Interviewer: What is the target, and where is its binding site?

Designer: It is a YdhG-like domain-containing protein from unclassified Candidatus Saccharibacteria. The site is mostly strands and loops, mixing tyrosines and prolines with basic side chains. Every structure and binding effect here is computed, not measured.

Interviewer: The target sequence is: MHPLRPKVENIDEYLKLFPSDTQEKLEQIRTLIKESAPDTTETISYAIPCYKLGKKPVIYFAGYEKHVGIYPLPHNIDEAFEKELSSYVAGKGTLKFMLDQPLPIALIKKVILHKYAEAARNT

The starting minibinder, 72 residues long, is: GEEELKKMDAEDLLSILITAKVYPNPSKSIVENLALIFKNPKKLKELAKVVGMNPKELKEHIKEILKRIYSQ

What does Ile30→Leu do in the binder's third helix?

Designer: Computed binding is essentially unchanged. Neither version has a reliable placement on the target, so the starting sequence remains the working design.

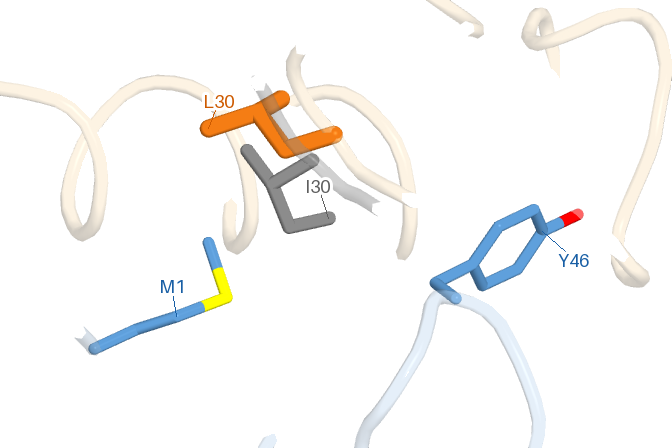
Ile30→Leu with target Met1 and Tyr46, showing the old side chain in gray, the new in orange and target residues in blue. Each close-up shows one of several predicted models, with close polar atoms joined by dashes; a bond that most other predictions lack is treated as absent in the text.

Interviewer: And Ser15→Arg, in helix 2?

Designer: Computed binding goes down. With neither version docking convincingly, contacts cannot explain why.

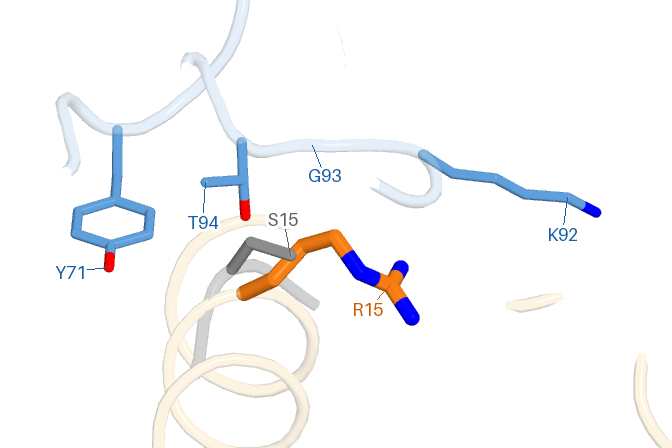
Ser15→Arg with target Tyr71, Lys92, Gly93 and Thr94.

Interviewer: What about Ser15→Leu, Ile16→Glu, Lys28→Gly and Ile69→Met together?

Designer: This variant is computed to be unfavorable. The changes span helices 2, 3 and 5, and placement remains uncertain.

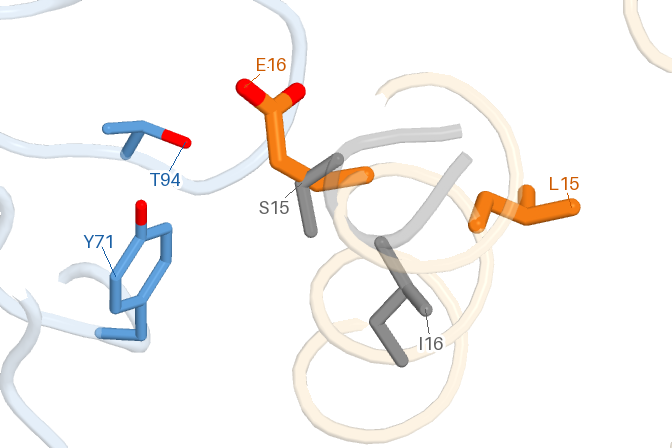
Ser15→Leu and Ile16→Glu with target Tyr71 and Thr94.

Interviewer: And Glu11→Gln, Asp12→Tyr, Ser15→Phe and Ile30→Leu?

Designer: The modelled interaction gets weaker. Helix 2 loses acidic groups and gains rings without finding a definite position. The working design stays.

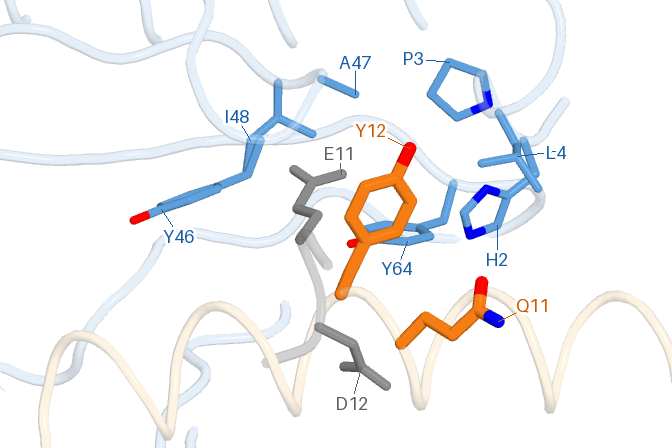
Asp12→Tyr and Glu11→Gln with target residues including Tyr46, Ile48 and Tyr64.

Interviewer: What does Leu14→Phe do?

Designer: Computed binding goes up sharply. The binder now has a defined pose, with this helix 2 ring against target Arg5, Tyr46, Ile48 and Tyr71. Its broad surface plausibly anchors the helix. This becomes the working design.

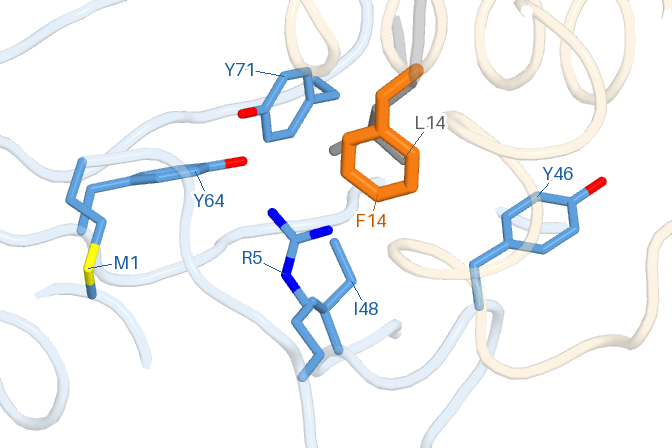
Leu14→Phe with target residues including Arg5, Tyr46, Ile48 and Tyr71.

Interviewer: How about adding Glu4→Trp, Ser15→Phe, Ile18→Trp and Val22→Glu?

Designer: That is predicted to be very damaging, and the pose becomes unreliable. Previously, binder Glu4 formed a salt bridge with target Lys92, Ser15 met target Gly93, Ile18 nestled among target tyrosines, and Val22 touched target Pro57 and Pro72. Crowding or burying a charge could be responsible, but no change is isolated.

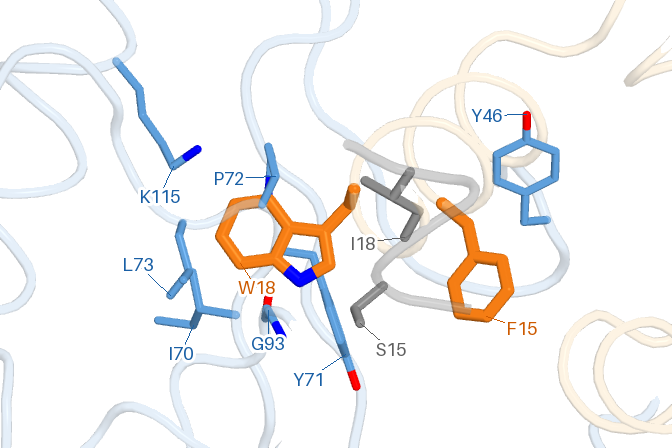
Ile18→Trp and Ser15→Phe with target residues including Tyr46, Tyr71, Pro72 and Gly93.

Interviewer: And Lys21→His, Lys49→Glu, Val51→Ile and Gly52→Gln?

Designer: The modelled interaction gets stronger, and all four carry forward. Where the binder's loop glycine only grazed target Lys7, Gln52 rests against target Lys7 and Ala47 and hydrogen-bonds to the target's Arg5 backbone. Binder positions 21 and 51 keep touching target Tyr46, while 21 loses target Pro57 and 49 loses target Leu4. The credit belongs to the set.

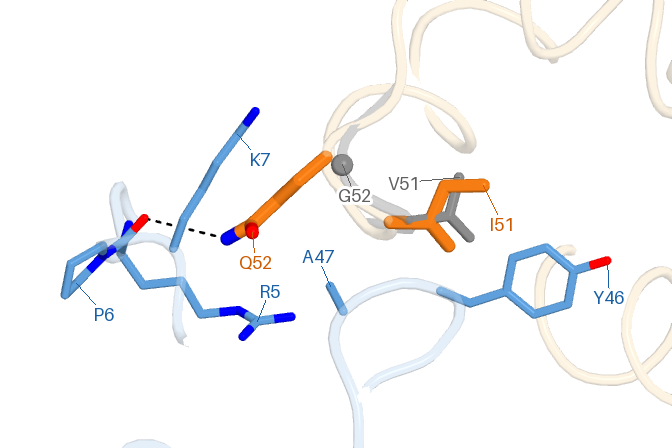
Gly52→Gln and Val51→Ile with target Arg5, Pro6, Lys7, Tyr46 and Ala47.

Interviewer: What happens with Gln52→Gly alone?

Designer: Computed binding goes down, so glutamine stays. Glycine only brushes target Arg5 and Lys7, and the backbone hydrogen bond disappears. New hydrogen bonds elsewhere apparently fail to compensate.

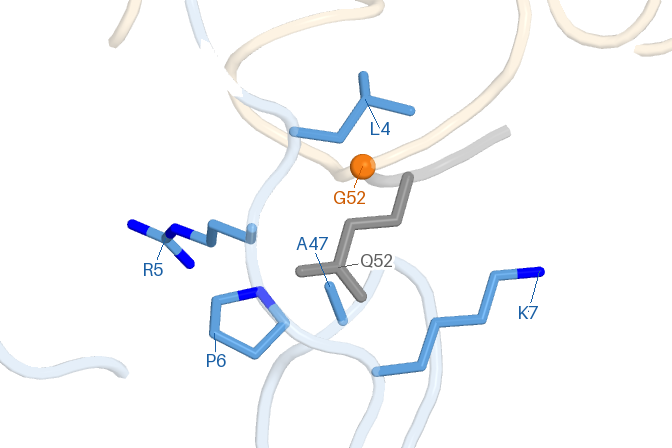
Gln52→Gly with target residues including Arg5, Lys7 and Ala47.

Interviewer: And the reversal Phe14→Leu?

Designer: It is predicted to be advantageous, and joins the working design. Leucine keeps target Tyr46 but gives up Ile48 and Tyr71, while binder Tyr23 gains a hydrogen bond to the target's His75 backbone. Perhaps, with the four intervening changes holding the pose, a smaller side chain lets the binder settle better.

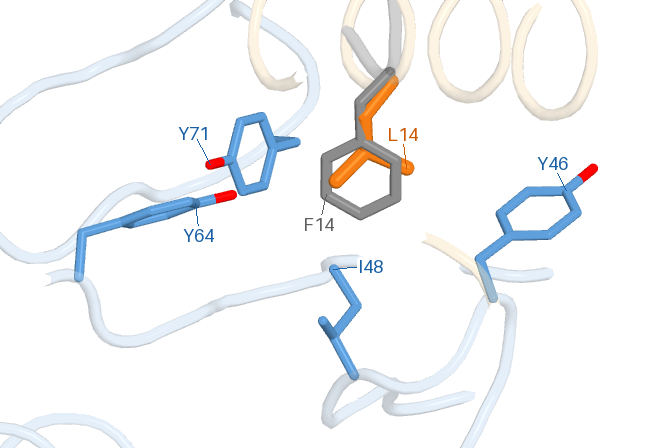
Phe14→Leu with target Tyr46, Ile48, Tyr64 and Tyr71.

Interviewer: What about Met8→Gln, Glu11→Met, Ile18→Met and Gln52→Glu?

Designer: Computed binding falls steeply, leaving no dependable pose. Methionine cannot reproduce binder Glu11's hydrogen bonds to target His67 and Tyr71. That may matter, but the other replaced residues also made contacts, including binder Met8 with target Lys92.

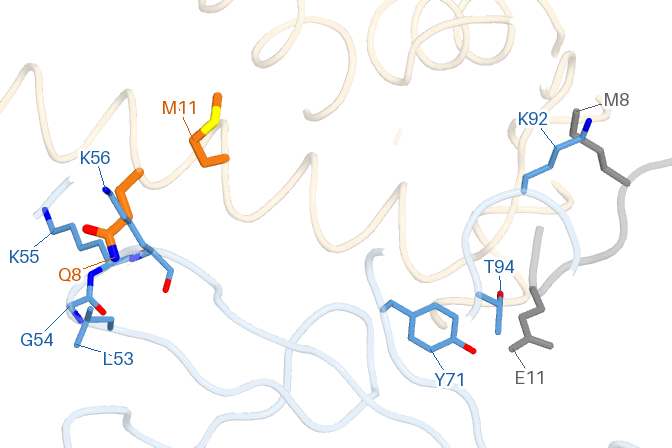
Glu11→Met and Met8→Gln with target residues including Tyr71, Lys92 and Thr94.

Interviewer: And Tyr23→Lys, in the loop after helix 2?

Designer: This is computed to be highly unfavorable, and placement becomes uncertain. The tyrosine lay against target Pro72 and His75 and hydrogen-bonded to the backbone of target Leu73 and His75. Flexible lysine probably cannot replace a flat ring with a polar tip.

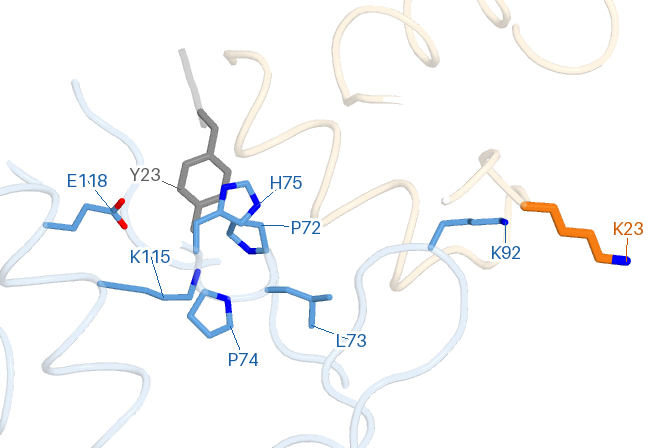
Tyr23→Lys with target residues including Pro72, Leu73 and His75.

Interviewer: How do Ser15→Ala, His21→Lys, Ile51→Thr and Gln52→Gly fare?

Designer: The modelled interaction gets much weaker, with no clear docking. Binder Ser15 had fitted against target Tyr71 and Gly93, and binder His21 and Ile51 against target Tyr46. Losing the glutamine likely contributes, though the effects cannot be separated.

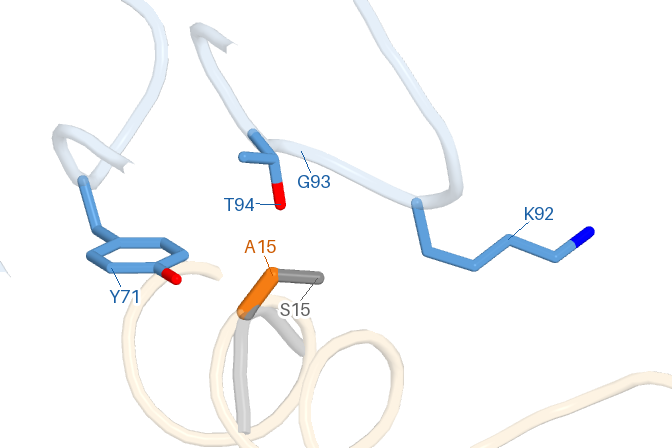
Ser15→Ala with target Tyr71, Lys92, Gly93 and Thr94.

Interviewer: And Glu11→Asp, Ile16→Thr, Gln52→Glu and Ile65→Tyr?

Designer: Together they are predicted to be severely damaging, and the pose is unresolved. Aspartate may be too short for glutamate's hydrogen bonds, and threonine offers target Lys92 less nonpolar surface. Either of the other changes could also be responsible.

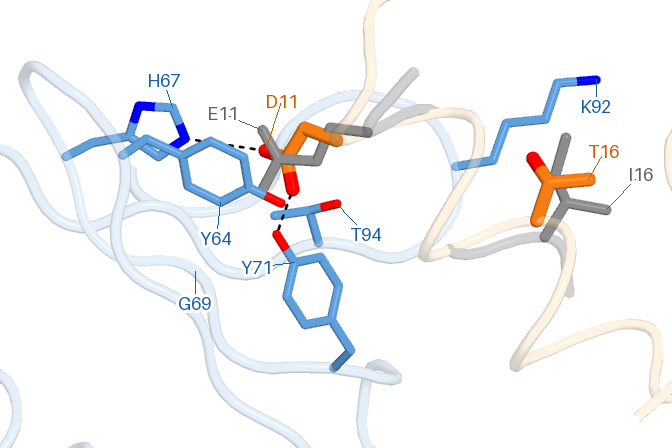
Glu11→Asp and Ile16→Thr with target residues including His67, Tyr71 and Lys92.

Interviewer: What does Leu14→Ile do?

Designer: It is predicted to be tolerated. Contact shifts from target Tyr46 to Ile48, and binder Glu11 gains a hydrogen bond to target Thr94. The trade looks even, and the working design keeps leucine.

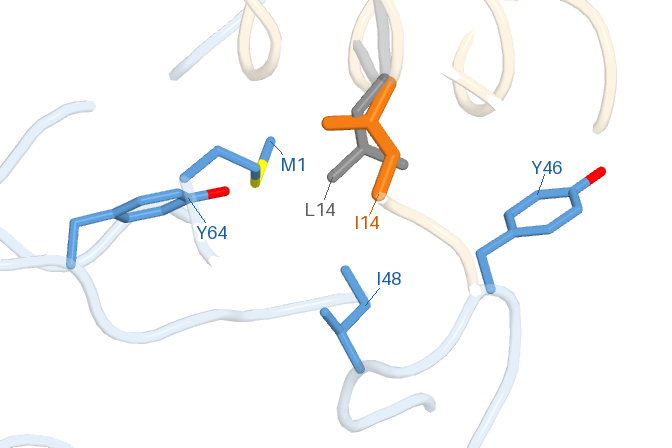
Leu14→Ile with target Met1, Tyr46, Ile48 and Tyr64.

Interviewer: And Leu17→Met, a helical turn along?

Designer: Computed binding goes far down, and the binder loses its defined placement. Leucine sat against target Tyr46. Methionine is also hydrophobic, so leucine's branched shape may be what matters.

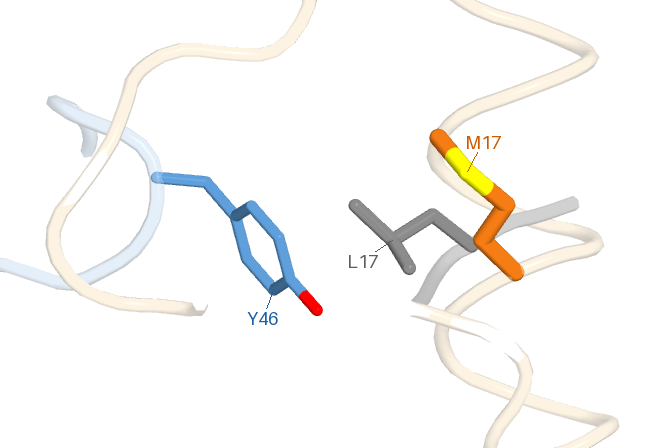
Leu17→Met with target Tyr46.

Interviewer: What about Gln52→Gly now that binder position 14 is leucine?

Designer: It is computed to be strongly unfavorable. Without glutamine's contacts to target Arg5, Lys7 and Ala47, no trustworthy pose remains. The binder may depend more on this anchor when it lacks Phe14.

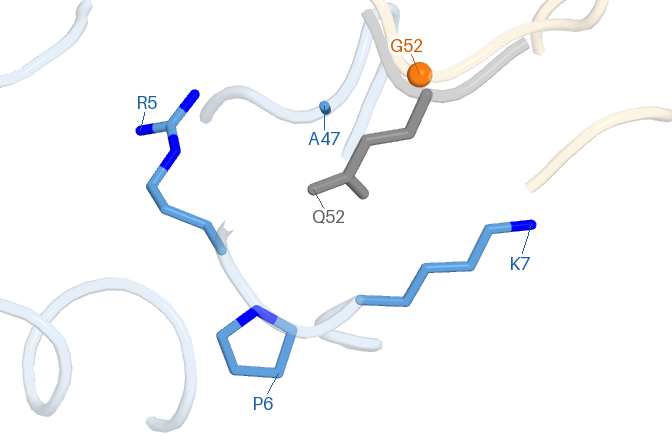
Gln52→Gly with target Arg5, Pro6, Lys7 and Ala47.

Interviewer: And Tyr23→Arg?

Designer: The modelled interaction gets far weaker. Arginine hydrogen-bonds to target Tyr60 but abandons tyrosine's contacts along the target's Pro72 to His75 loop, and binder Gln52 loses its packing against target Lys7. As with lysine, a long cation seems a poor substitute for the ring.

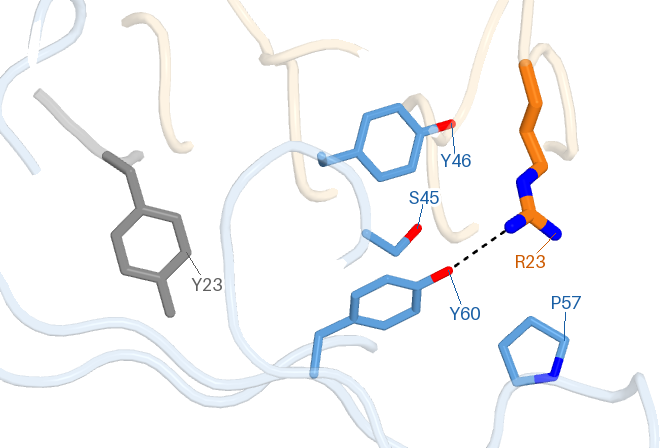
Tyr23→Arg with target Ser45, Tyr46, Pro57 and Tyr60.

Interviewer: Which design comes out best overall?

Designer: The one carrying Lys21→His, Lys49→Glu, Val51→Ile and Gly52→Gln, with Leu14 restored. Its computed binding is far above the start's, and its interface is confidently predicted.

Its sequence is: GEEELKKMDAEDLLSILITAHVYPNPSKSIVENLALIFKNPKKLKELAEVIQMNPKELKEHIKEILKRIYSQ

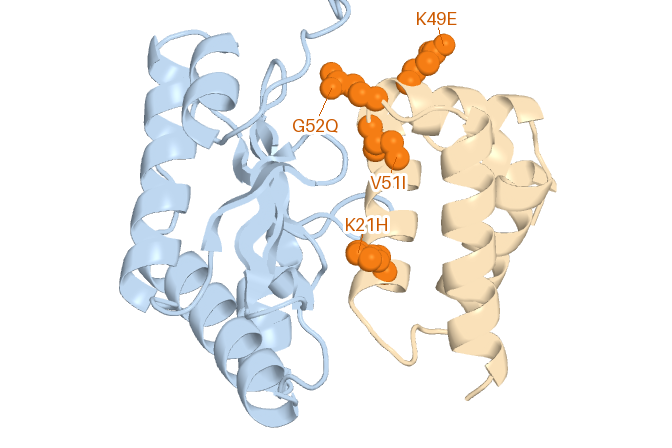
The final complex, with the target pale blue, the binder pale orange and side chains that differ from the start as orange spheres.

Interviewer: So what does this target want from a binder?

Designer: The predictions favor close packing around target Tyr46, supplied by binder Leu14, Leu17, Ile18 and His21 on helix 2, with support from Ile51, Met53 and His61. Binder Glu11 hydrogen-bonds to target His67 and Tyr71, while binder Met8, Asp12 and Ile16 meet target Lys92, though none of those four is tested alone.

Single changes give the clearest guidance. The predictions favor leucine at binder position 17, tyrosine at 23 and glutamine at 52, the latter two combining packing with hydrogen bonds to the target's backbone. Position 14 suits a hydrophobic residue whose best size depends on context: phenylalanine in the starting design, leucine or isoleucine in the final one. They disfavor methionine at 17, long cations at 23 and glycine at 52, and, more tentatively, bulky residues at 15.